# A minibinder for a bacterial macro domain-containing protein

Target, a macro domain-containing protein from bacteria: MRFTTIDLLTIAGKEAIAISTNGTVKPDGSANMGRGNALAVAARFPAIAAKLGHLIQTSGNHVHDLGSNIFSFPVEETWLSQAELRLVKRSAQELLALVEARGIDRITLPLPGCGKGGLDRTEVIAVLEQIFDDRFLVTQQPDNLPGSISVKDSPAGLKKQSGC

Starting binder: NEEEIKEIIKQIKSLMKQIKALLKEYQYMEGNGAPEDAIQKLEDEIYDLAVVKHELQKMLKKLLA

Co-folded model of the target and the binder:
């Protein structure tokens, strides 16, 4: 797999992307899109929340094709759960199988389950490296992630870093 | 060490009570057509408390290992 600094939102709808998701379906049948890149993508592509909600109810909390070259990548069982490395591994395997089946030459996703999701970057990268090949671009820009404090903005002797 | 463990457990229990109360309010708002931005604001508050609770649960697990 390769690393990139590309903003996922700049390529959404133009190139294949995956978004980190959870398995919660709201009372109206739409998926809970959380609060990160997934929520921002759902604001731009309003149909994906309803489509994901339907797919979760019929097929479970899995990688799904949401249309517009957007794919779900489950990292959490519910919107209140911690991210789980077993889900990241399963979702990486499912995404690989779907990429192969669809003949997708390139897909971009954020580093899954890190930051507030609570997973260690090194452990997540190790899992993904065993599954992903060079068709997979992982966005890795902790200094410029929404809601993070950049290392460049931190005073000397104070270190605070987001993982995702 | 034992006093630290007791304090962490107390904080986790307090957070669980707060989260439970806010989840009841959240479910009421969803069921009664509250504005979407108000629902999202409450969801963000609950999520932030859950993150703190999860961090305390990790600390407790390490102390009990």
């Amino acid at each position: 797999m390769r690393f990139t600094t590309i903003d996922l939102l700049t390529i959404a709808g133009k190139e294949a992307i995956a978004i980190s998701t959870n398995g919660t379906v709201k009372p109206d049948g739409s998926a809970n899109m959380g609060r990160g890149n997934a929520l921002a993508v759902a604001a731009r592509f309003p149909a994906i929340a309803a489509k994901l909600g339907h797919l979760i109810q019929t097929s479970g909390n899995h990688v799904h094709d949401l249309g517009s070259n957007i794919f779900s990548f489950p990292v959490e069982e519910t919107w209140l759960s911690q991210a789980e490395l077993r889900l990241v591994k399963r979702s990486a395997q499912e995404l690989l199988a779907l990429v192969e089946a669809r003949g997708i030459d390139r897909i971009t996703l954020p580093l899954p389950g890190c930051g507030k999701g609570g997973l260690d970057r090194t452990e997540v990268i190790a899992v993904l490296e065993q599954i992903f090949d060079d068709r997979f671009l992982v966005t890795q820009q902790p200094d410029n992630l929404p809601g993070s404090i950049s290392v460049k903005d931190s005073p000397a002797g104070l270190k605070k870093q987001s993982g995702c | 060490n034992e006093e630290e463990i007791k304090e962490i457990i107390k904080q986790i229990k307090s957070l669980m009570k707060q989260i439970k109360a806010l989840l009841k309010e959240y479910q009421y708002m969803e069921g009664n057509g509250a504005p979407e931005d108000a629902i999202q604001k409450l969801e963000d508050e609950i999520y932030d408390l859950a993150v703190v609770k999860h961090e305390l649960q990790k600390m407790l697990k390490k102390l009990l290992a």

All structures and effects described here were computed with a structural model and, although plausible, have not been verified by measurement.

## The Trp79–Leu80 patch and Arg35 of the target

The first candidate combined Leu23His, Asp44Trp and Lys58Asn, which lowered predicted affinity. Leu23 had rested against the target's Trp79 and Leu80, whereas histidine only grazed Trp79. Trp44 lay against the target's Arg35 but could not keep aspartate's salt bridge, and position 58 moved its hydrogen bond from the target's Gly118 backbone to Gln82. The binder shifted, and the starting design remained the running best.

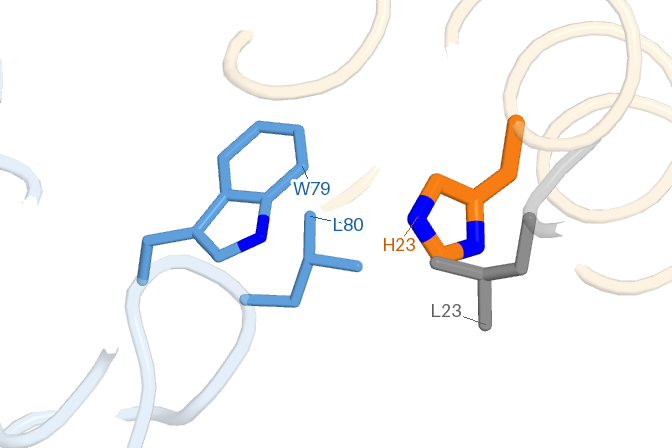
Leu23His beside the target's Trp79 and Leu80, with the old side chain gray, the new one orange and target residues blue. Each close-up shows one of several predicted models, with close polar atoms joined by dashes; the text goes by what most predictions agree on, which may be fewer bonds.

Glu43Trp with Val51Glu seemed, in the model, to hurt binding badly, leaving no reliable placement on the target. Glu43 had hydrogen-bonded to the target's Asn32, paired with Arg35 and leaned on Trp79. A bulky, uncharged ring probably suited that polar setting poorly, although Val51Glu could also have contributed.

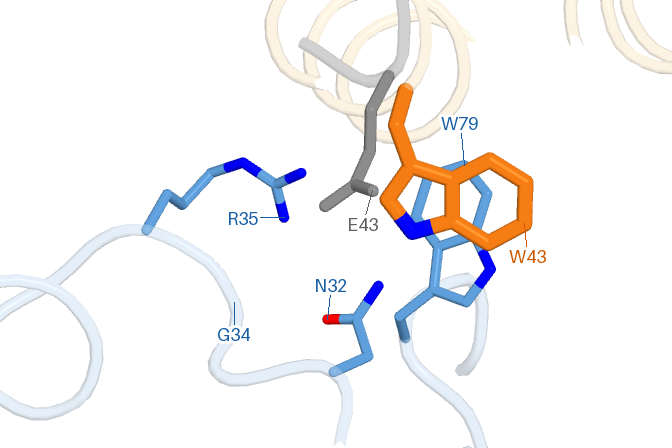
Glu43Trp, laid onto the earlier pose, near the target's Asn32, Arg35 and Trp79.

According to the model, Asp44Gly and Ala50Gly greatly decreased binding. No dependable pose emerged. The pair removed a salt bridge to the target's Arg35 and a faint contact with Leu80, and the flexible glycines may also have destabilized the second helix.

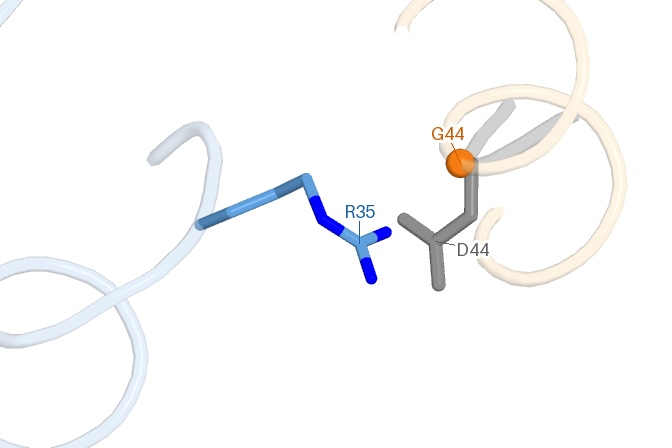
Asp44Gly beside the target's Arg35.

## The target's loop from Trp79 to Gln82

Together, Leu23Lys, Val51Ala and His54Trp raised predicted affinity, and this candidate became the running best. His54 had reached only the target's Gln82, while the broader tryptophan covered Leu80, Ser81 and Gln82, a plausible source of the gain. Lys23 kept contact with Leu80 but released Trp79, and Ala51 sat against the target's Lys116 more fully than valine had. Elsewhere, the binder's Glu36 gained a salt bridge to the target's Lys26, and its Tyr47 a hydrogen bond to Glu76.

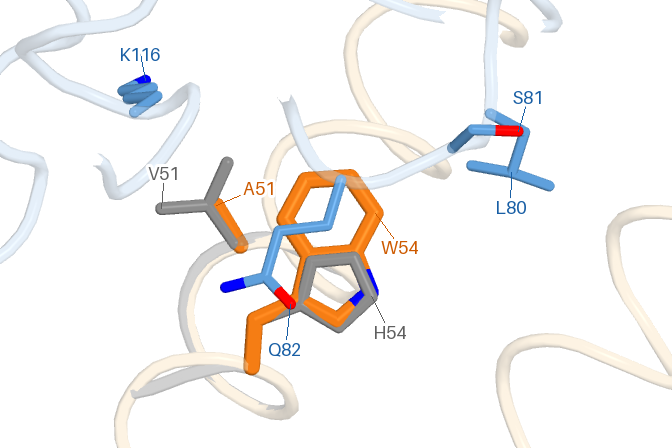
His54Trp and Val51Ala near the target's Leu80, Ser81, Gln82 and Lys116, with the old binder laid onto the new pose.

## Around the target's Asn32, Gly34 and Arg35

Asn32Ser with Glu43Gln appeared to hurt modelled binding and was set aside. The binder's position 32 had no lasting contact in either form. Gln43 preserved glutamate's contacts with the target's Asn32 and Trp79, and its amide, able to donate hydrogen bonds, added one to the Gly34 backbone. However, the binder moved, losing the links from its Asp44 and Tyr47 to the target's Arg35 and Glu76.

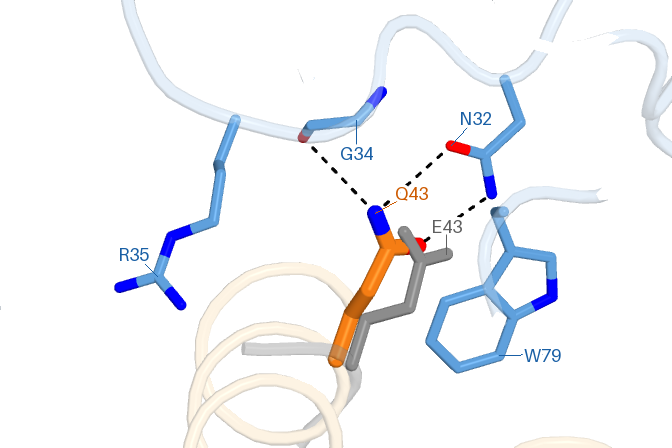
Glu43Gln among the target's Asn32, Gly34, Arg35 and Trp79.

In the model, Glu36Asp and Glu43Asp sharply decreased binding, and no pose could be trusted. Both kept their charge but lost a methylene group, which perhaps left the target's Lys26 and Asn32, their respective partners, out of reach.

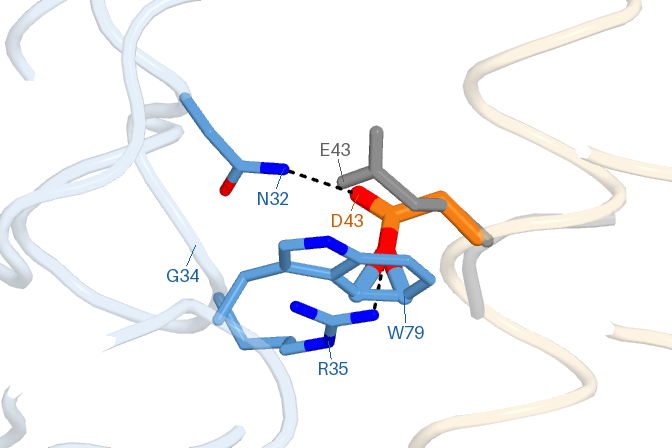
Glu43Asp near the target's Asn32, Gly34, Arg35 and Trp79.

The combination of Tyr26His, Glu43Gln and Ile46Ala raised predicted affinity, and all three were carried forward. Gln43 again added the bond to the target's Gly34 backbone. The smaller His26 and Ala46 both stayed against the target's Trp79, although Ala46 gave up Leu80 and the binder's Asp44 lost its salt bridge. Since Glu43Gln had also appeared in a poorer candidate, its companions evidently mattered, possibly by easing the fit around Trp79.

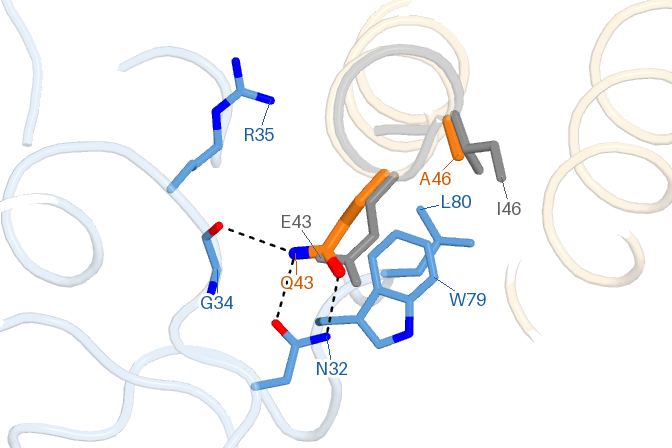
Glu43Gln and Ile46Ala near the target's Asn32, Gly34, Trp79 and Leu80.

Gln27Asp with Tyr47Val seemed to help modelled binding, giving a new running best. Tyrosine had lain against the target's Arg35 and Lys116 and bonded to Glu76; valine instead nestled against Arg35 and Trp79, while Asp27 merely brushed Trp79. Gln43 lost its backbone bond, but the binder's Ile19, Glu30 and Asp44 gained contacts with the target's Leu80, Lys26 and Arg35, respectively. A compact side chain may have let the helices settle more snugly.

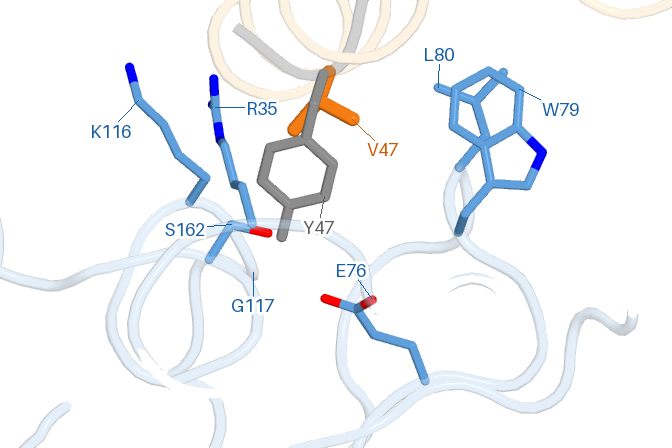
Tyr47Val among the target's Arg35, Glu76, Trp79 and Lys116.

## The flanks of the target's Trp79 and Leu80

According to the model, Ala46Met, Val47Glu and Trp54His decreased binding steeply. Met46 and Glu47 retained their predecessors' contacts, and Glu47 even added a salt bridge to the target's Arg35. His54 hydrogen-bonded to the target's Gln82 and touched Gly118, but abandoned Leu80, Ser81 and Gly117; the binder's Ile19 also left Leu80. The new polar bonds apparently could not repay the lost nonpolar cover.

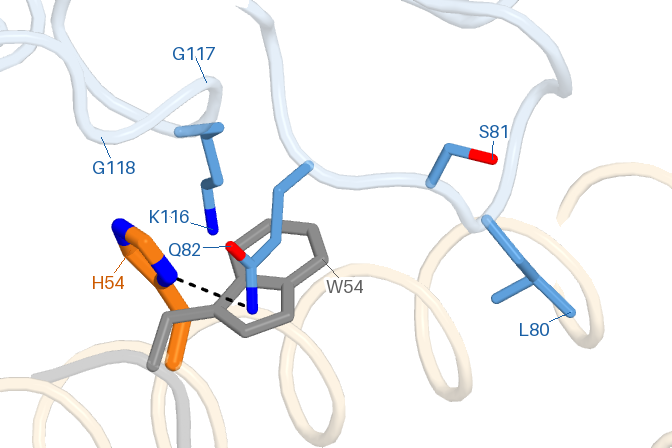
Trp54His beside the target's Leu80, Ser81, Gln82, Gly117 and Gly118.

His26Asn, Glu30Leu and Gln40Arg lowered predicted affinity considerably. Asn26 still met the target's Trp79, but Leu30 kept only Pro27 and lost the neighboring Lys26. Gln40 had hydrogen-bonded to the target's Gly34 backbone, whereas arginine just skimmed Leu39. The binder shifted and its Ile19 came off Leu80, so the decline may have had several sources.

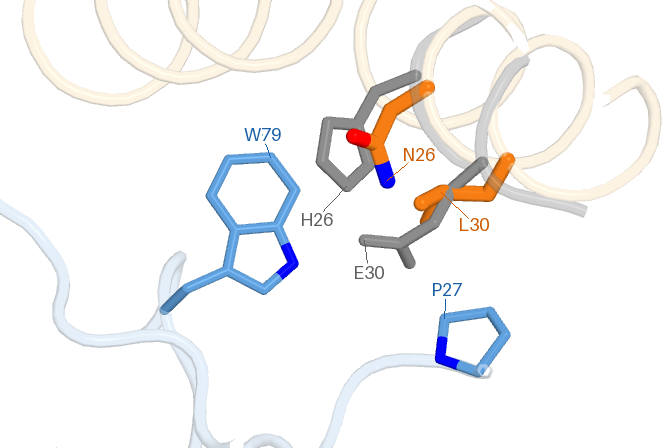
Glu30Leu and His26Asn near the target's Pro27 and Trp79, with the old binder laid onto the new pose.

Glu2Met, Ile19Thr and Lys62Arg looked harmful to modelled binding. Positions 2 and 62 made no sustained contact, and Thr19 still touched the target's Leu80. Threonine, smaller and more polar, may have been a poorer partner for leucine, but contacts were gained elsewhere, so the interface did not clearly explain the result.

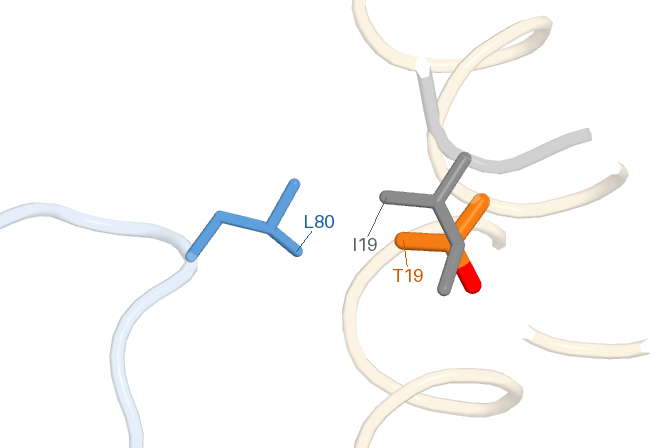
Ile19Thr beside the target's Leu80.

By the model's account, Ile19Ala, Glu30Asp and Val47Gln greatly decreased binding, with no credible pose remaining. They shortened the side chains facing the target's Leu80 and its Lys26–Pro27 loop, and made the one against Arg35 and Trp79 polar. Any of these could have been responsible.

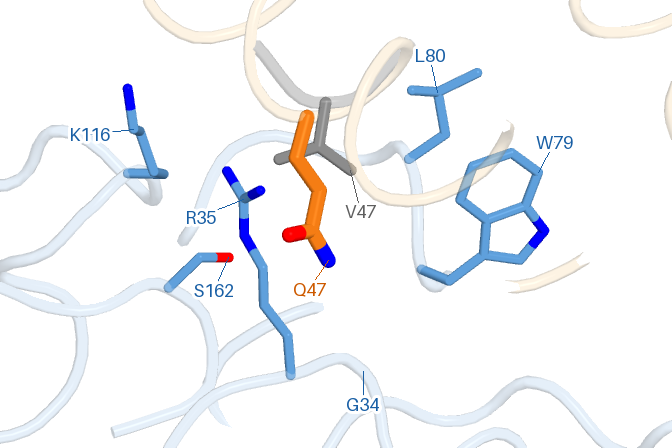
Val47Gln, laid onto the earlier pose, near the target's Arg35, Trp79 and Leu80.

## The binder's surface away from the target

Glu2Met, Ala38Asp and Lys41Arg left predicted affinity about unchanged, and the running best stood. None of these positions engaged the target steadily before or after, although the binder's Trp54 slipped off the target's Leu80. The result hinted that Glu2Met had not caused the earlier decline alongside Ile19Thr.

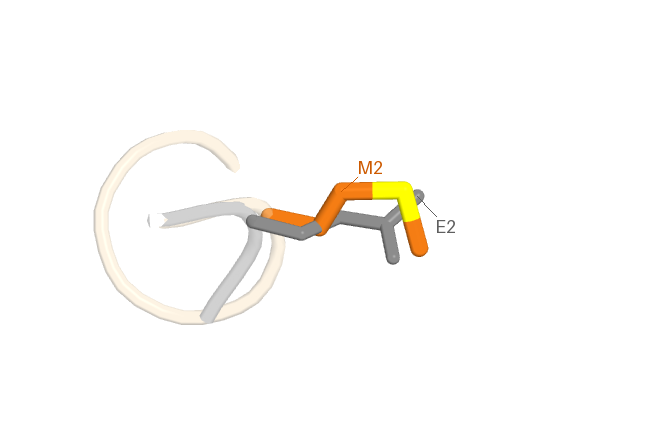
Glu2Met, with no target residue close enough to be drawn.

## The target's basic residues and their neighbors

Gln43Lys, Val47Leu and Asp48Gly appeared to hurt modelled binding severely. Lys43 kept glutamine's contacts and added the target's Gly34, while Leu47 extended to Leu80. But Gly48 forfeited aspartate's salt bridges to the target's Arg35 and Lys116, and the binder's Trp54 lost Leu80. Removing an acid and adding a base probably suited this positively charged surface poorly.

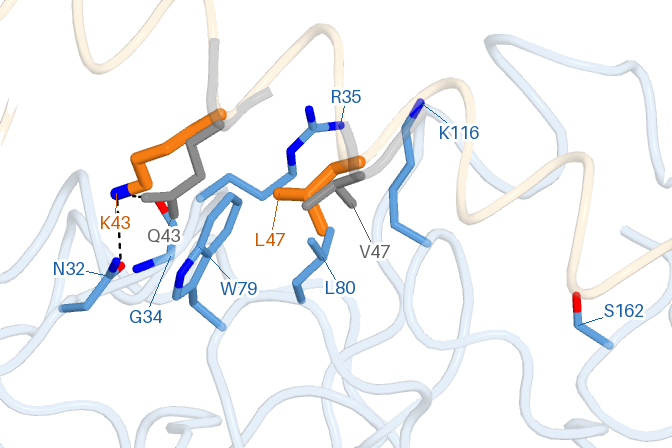
Gln43Lys and Val47Leu near the target's Asn32, Gly34, Arg35, Trp79 and Leu80.

According to the model, Lys23Ile and Asp48Glu decreased binding. Ile23 touched the target's Leu80 as lysine had. The longer Glu48 paired with the target's Lys116 but no longer with Arg35, which also lost the binder's Asp44. Despite other contacts coming and going, this suggested that the acid's geometry mattered as well as its charge.

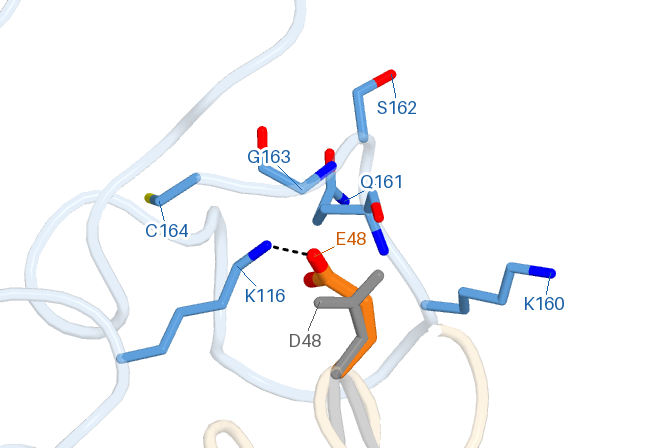
Asp48Glu near the target's Lys116, with the old binder laid onto the new pose.

Lys23Leu, His26Tyr and Asp44Asn lowered predicted affinity. The first two restored starting residues, with Leu23 regaining the target's Trp79 and Tyr26 adding a hydrogen bond to Asn32. Neutral Asn44, however, could only rest against the target's Arg35. The binder's Ile19, Glu30 and Val47 also lost contacts, so local gains seemed to come at the expense of the wider fit.

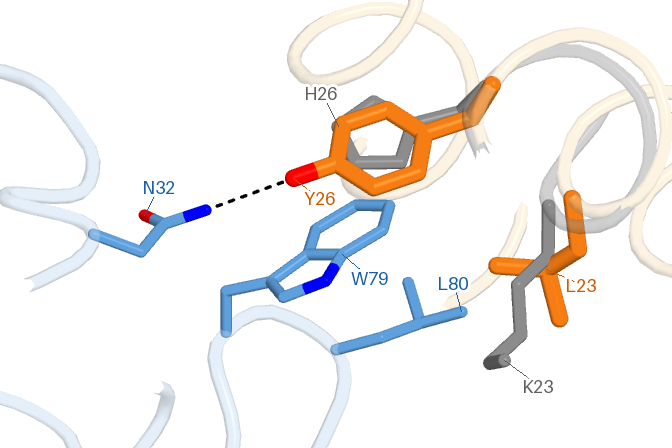
Lys23Leu and His26Tyr near the target's Asn32, Trp79 and Leu80.

Ile19Val, Glu30Arg and Gln43Arg seemed very damaging to modelled binding. Val19 and Arg30 kept the previous contacts, but Arg43 lost the hydrogen bond to the target's Asn32 and approached its Lys26, which Arg30 also touched. Repulsion between like charges was a likely cause; the binder shifted, and its Gln40 let go of the target's Gly34 backbone.

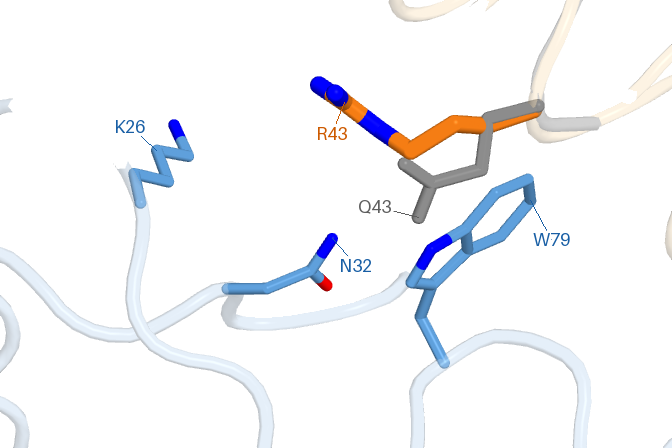
Gln43Arg near the target's Lys26, Asn32 and Trp79, with the old binder laid onto the new pose.

## What the target asked of a binder

The best design overall carried Leu23Lys, Tyr26His, Gln27Asp, Glu43Gln, Ile46Ala, Tyr47Val, Val51Ala and His54Trp. It had a confidently modelled interface and was predicted to bind far better than the starting binder.

Final binder: NEEEIKEIIKQIKSLMKQIKALKKEHDYMEGNGAPEDAIQKLQDEAVDLAAVKWELQKMLKKLLA

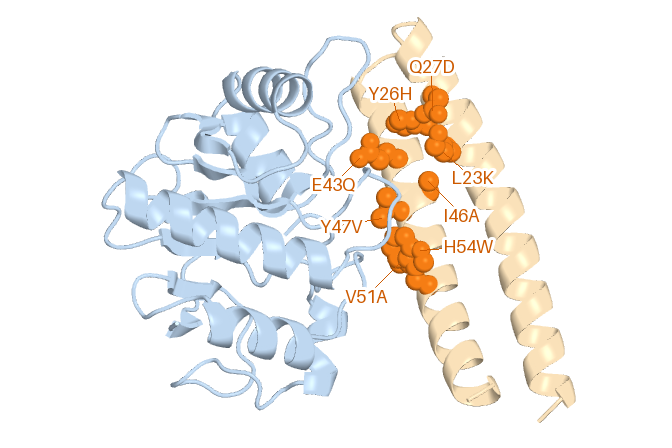
The whole final complex, with the target pale blue, the binder pale orange and side chains that differ from the start as orange spheres.

Because substitutions always came in groups, preferences at single positions remained inferences. The predictions favored close packing around the target's Trp79 and Leu80: the binder's His26 and compact Ala46 and Val47 against the tryptophan, Ile19 and Lys23 against the leucine, and a broad Trp54 spanning Leu80 to Gln82 and Gly117.

Around that patch, they favored acids of suitable length: the binder's Asp44 and Asp48 for the target's Arg35, Asp48 also for Lys116, and Glu30 and Glu36 near Lys26. Glutamines at binder positions 40 and 43 supplied hydrogen bonds to the target's Gly34 backbone and Asn32.

The predictions disfavored candidates with positive charge at binder positions 30, 40 or 43, tryptophan or aspartate at 43, smaller residues at 19, glutamate or glutamine at 47, glycines in the second helix, or any tested replacement of Asp44 or Asp48. Additional contacts offered no assurance of better predicted binding when that packing or charge pairing was sacrificed.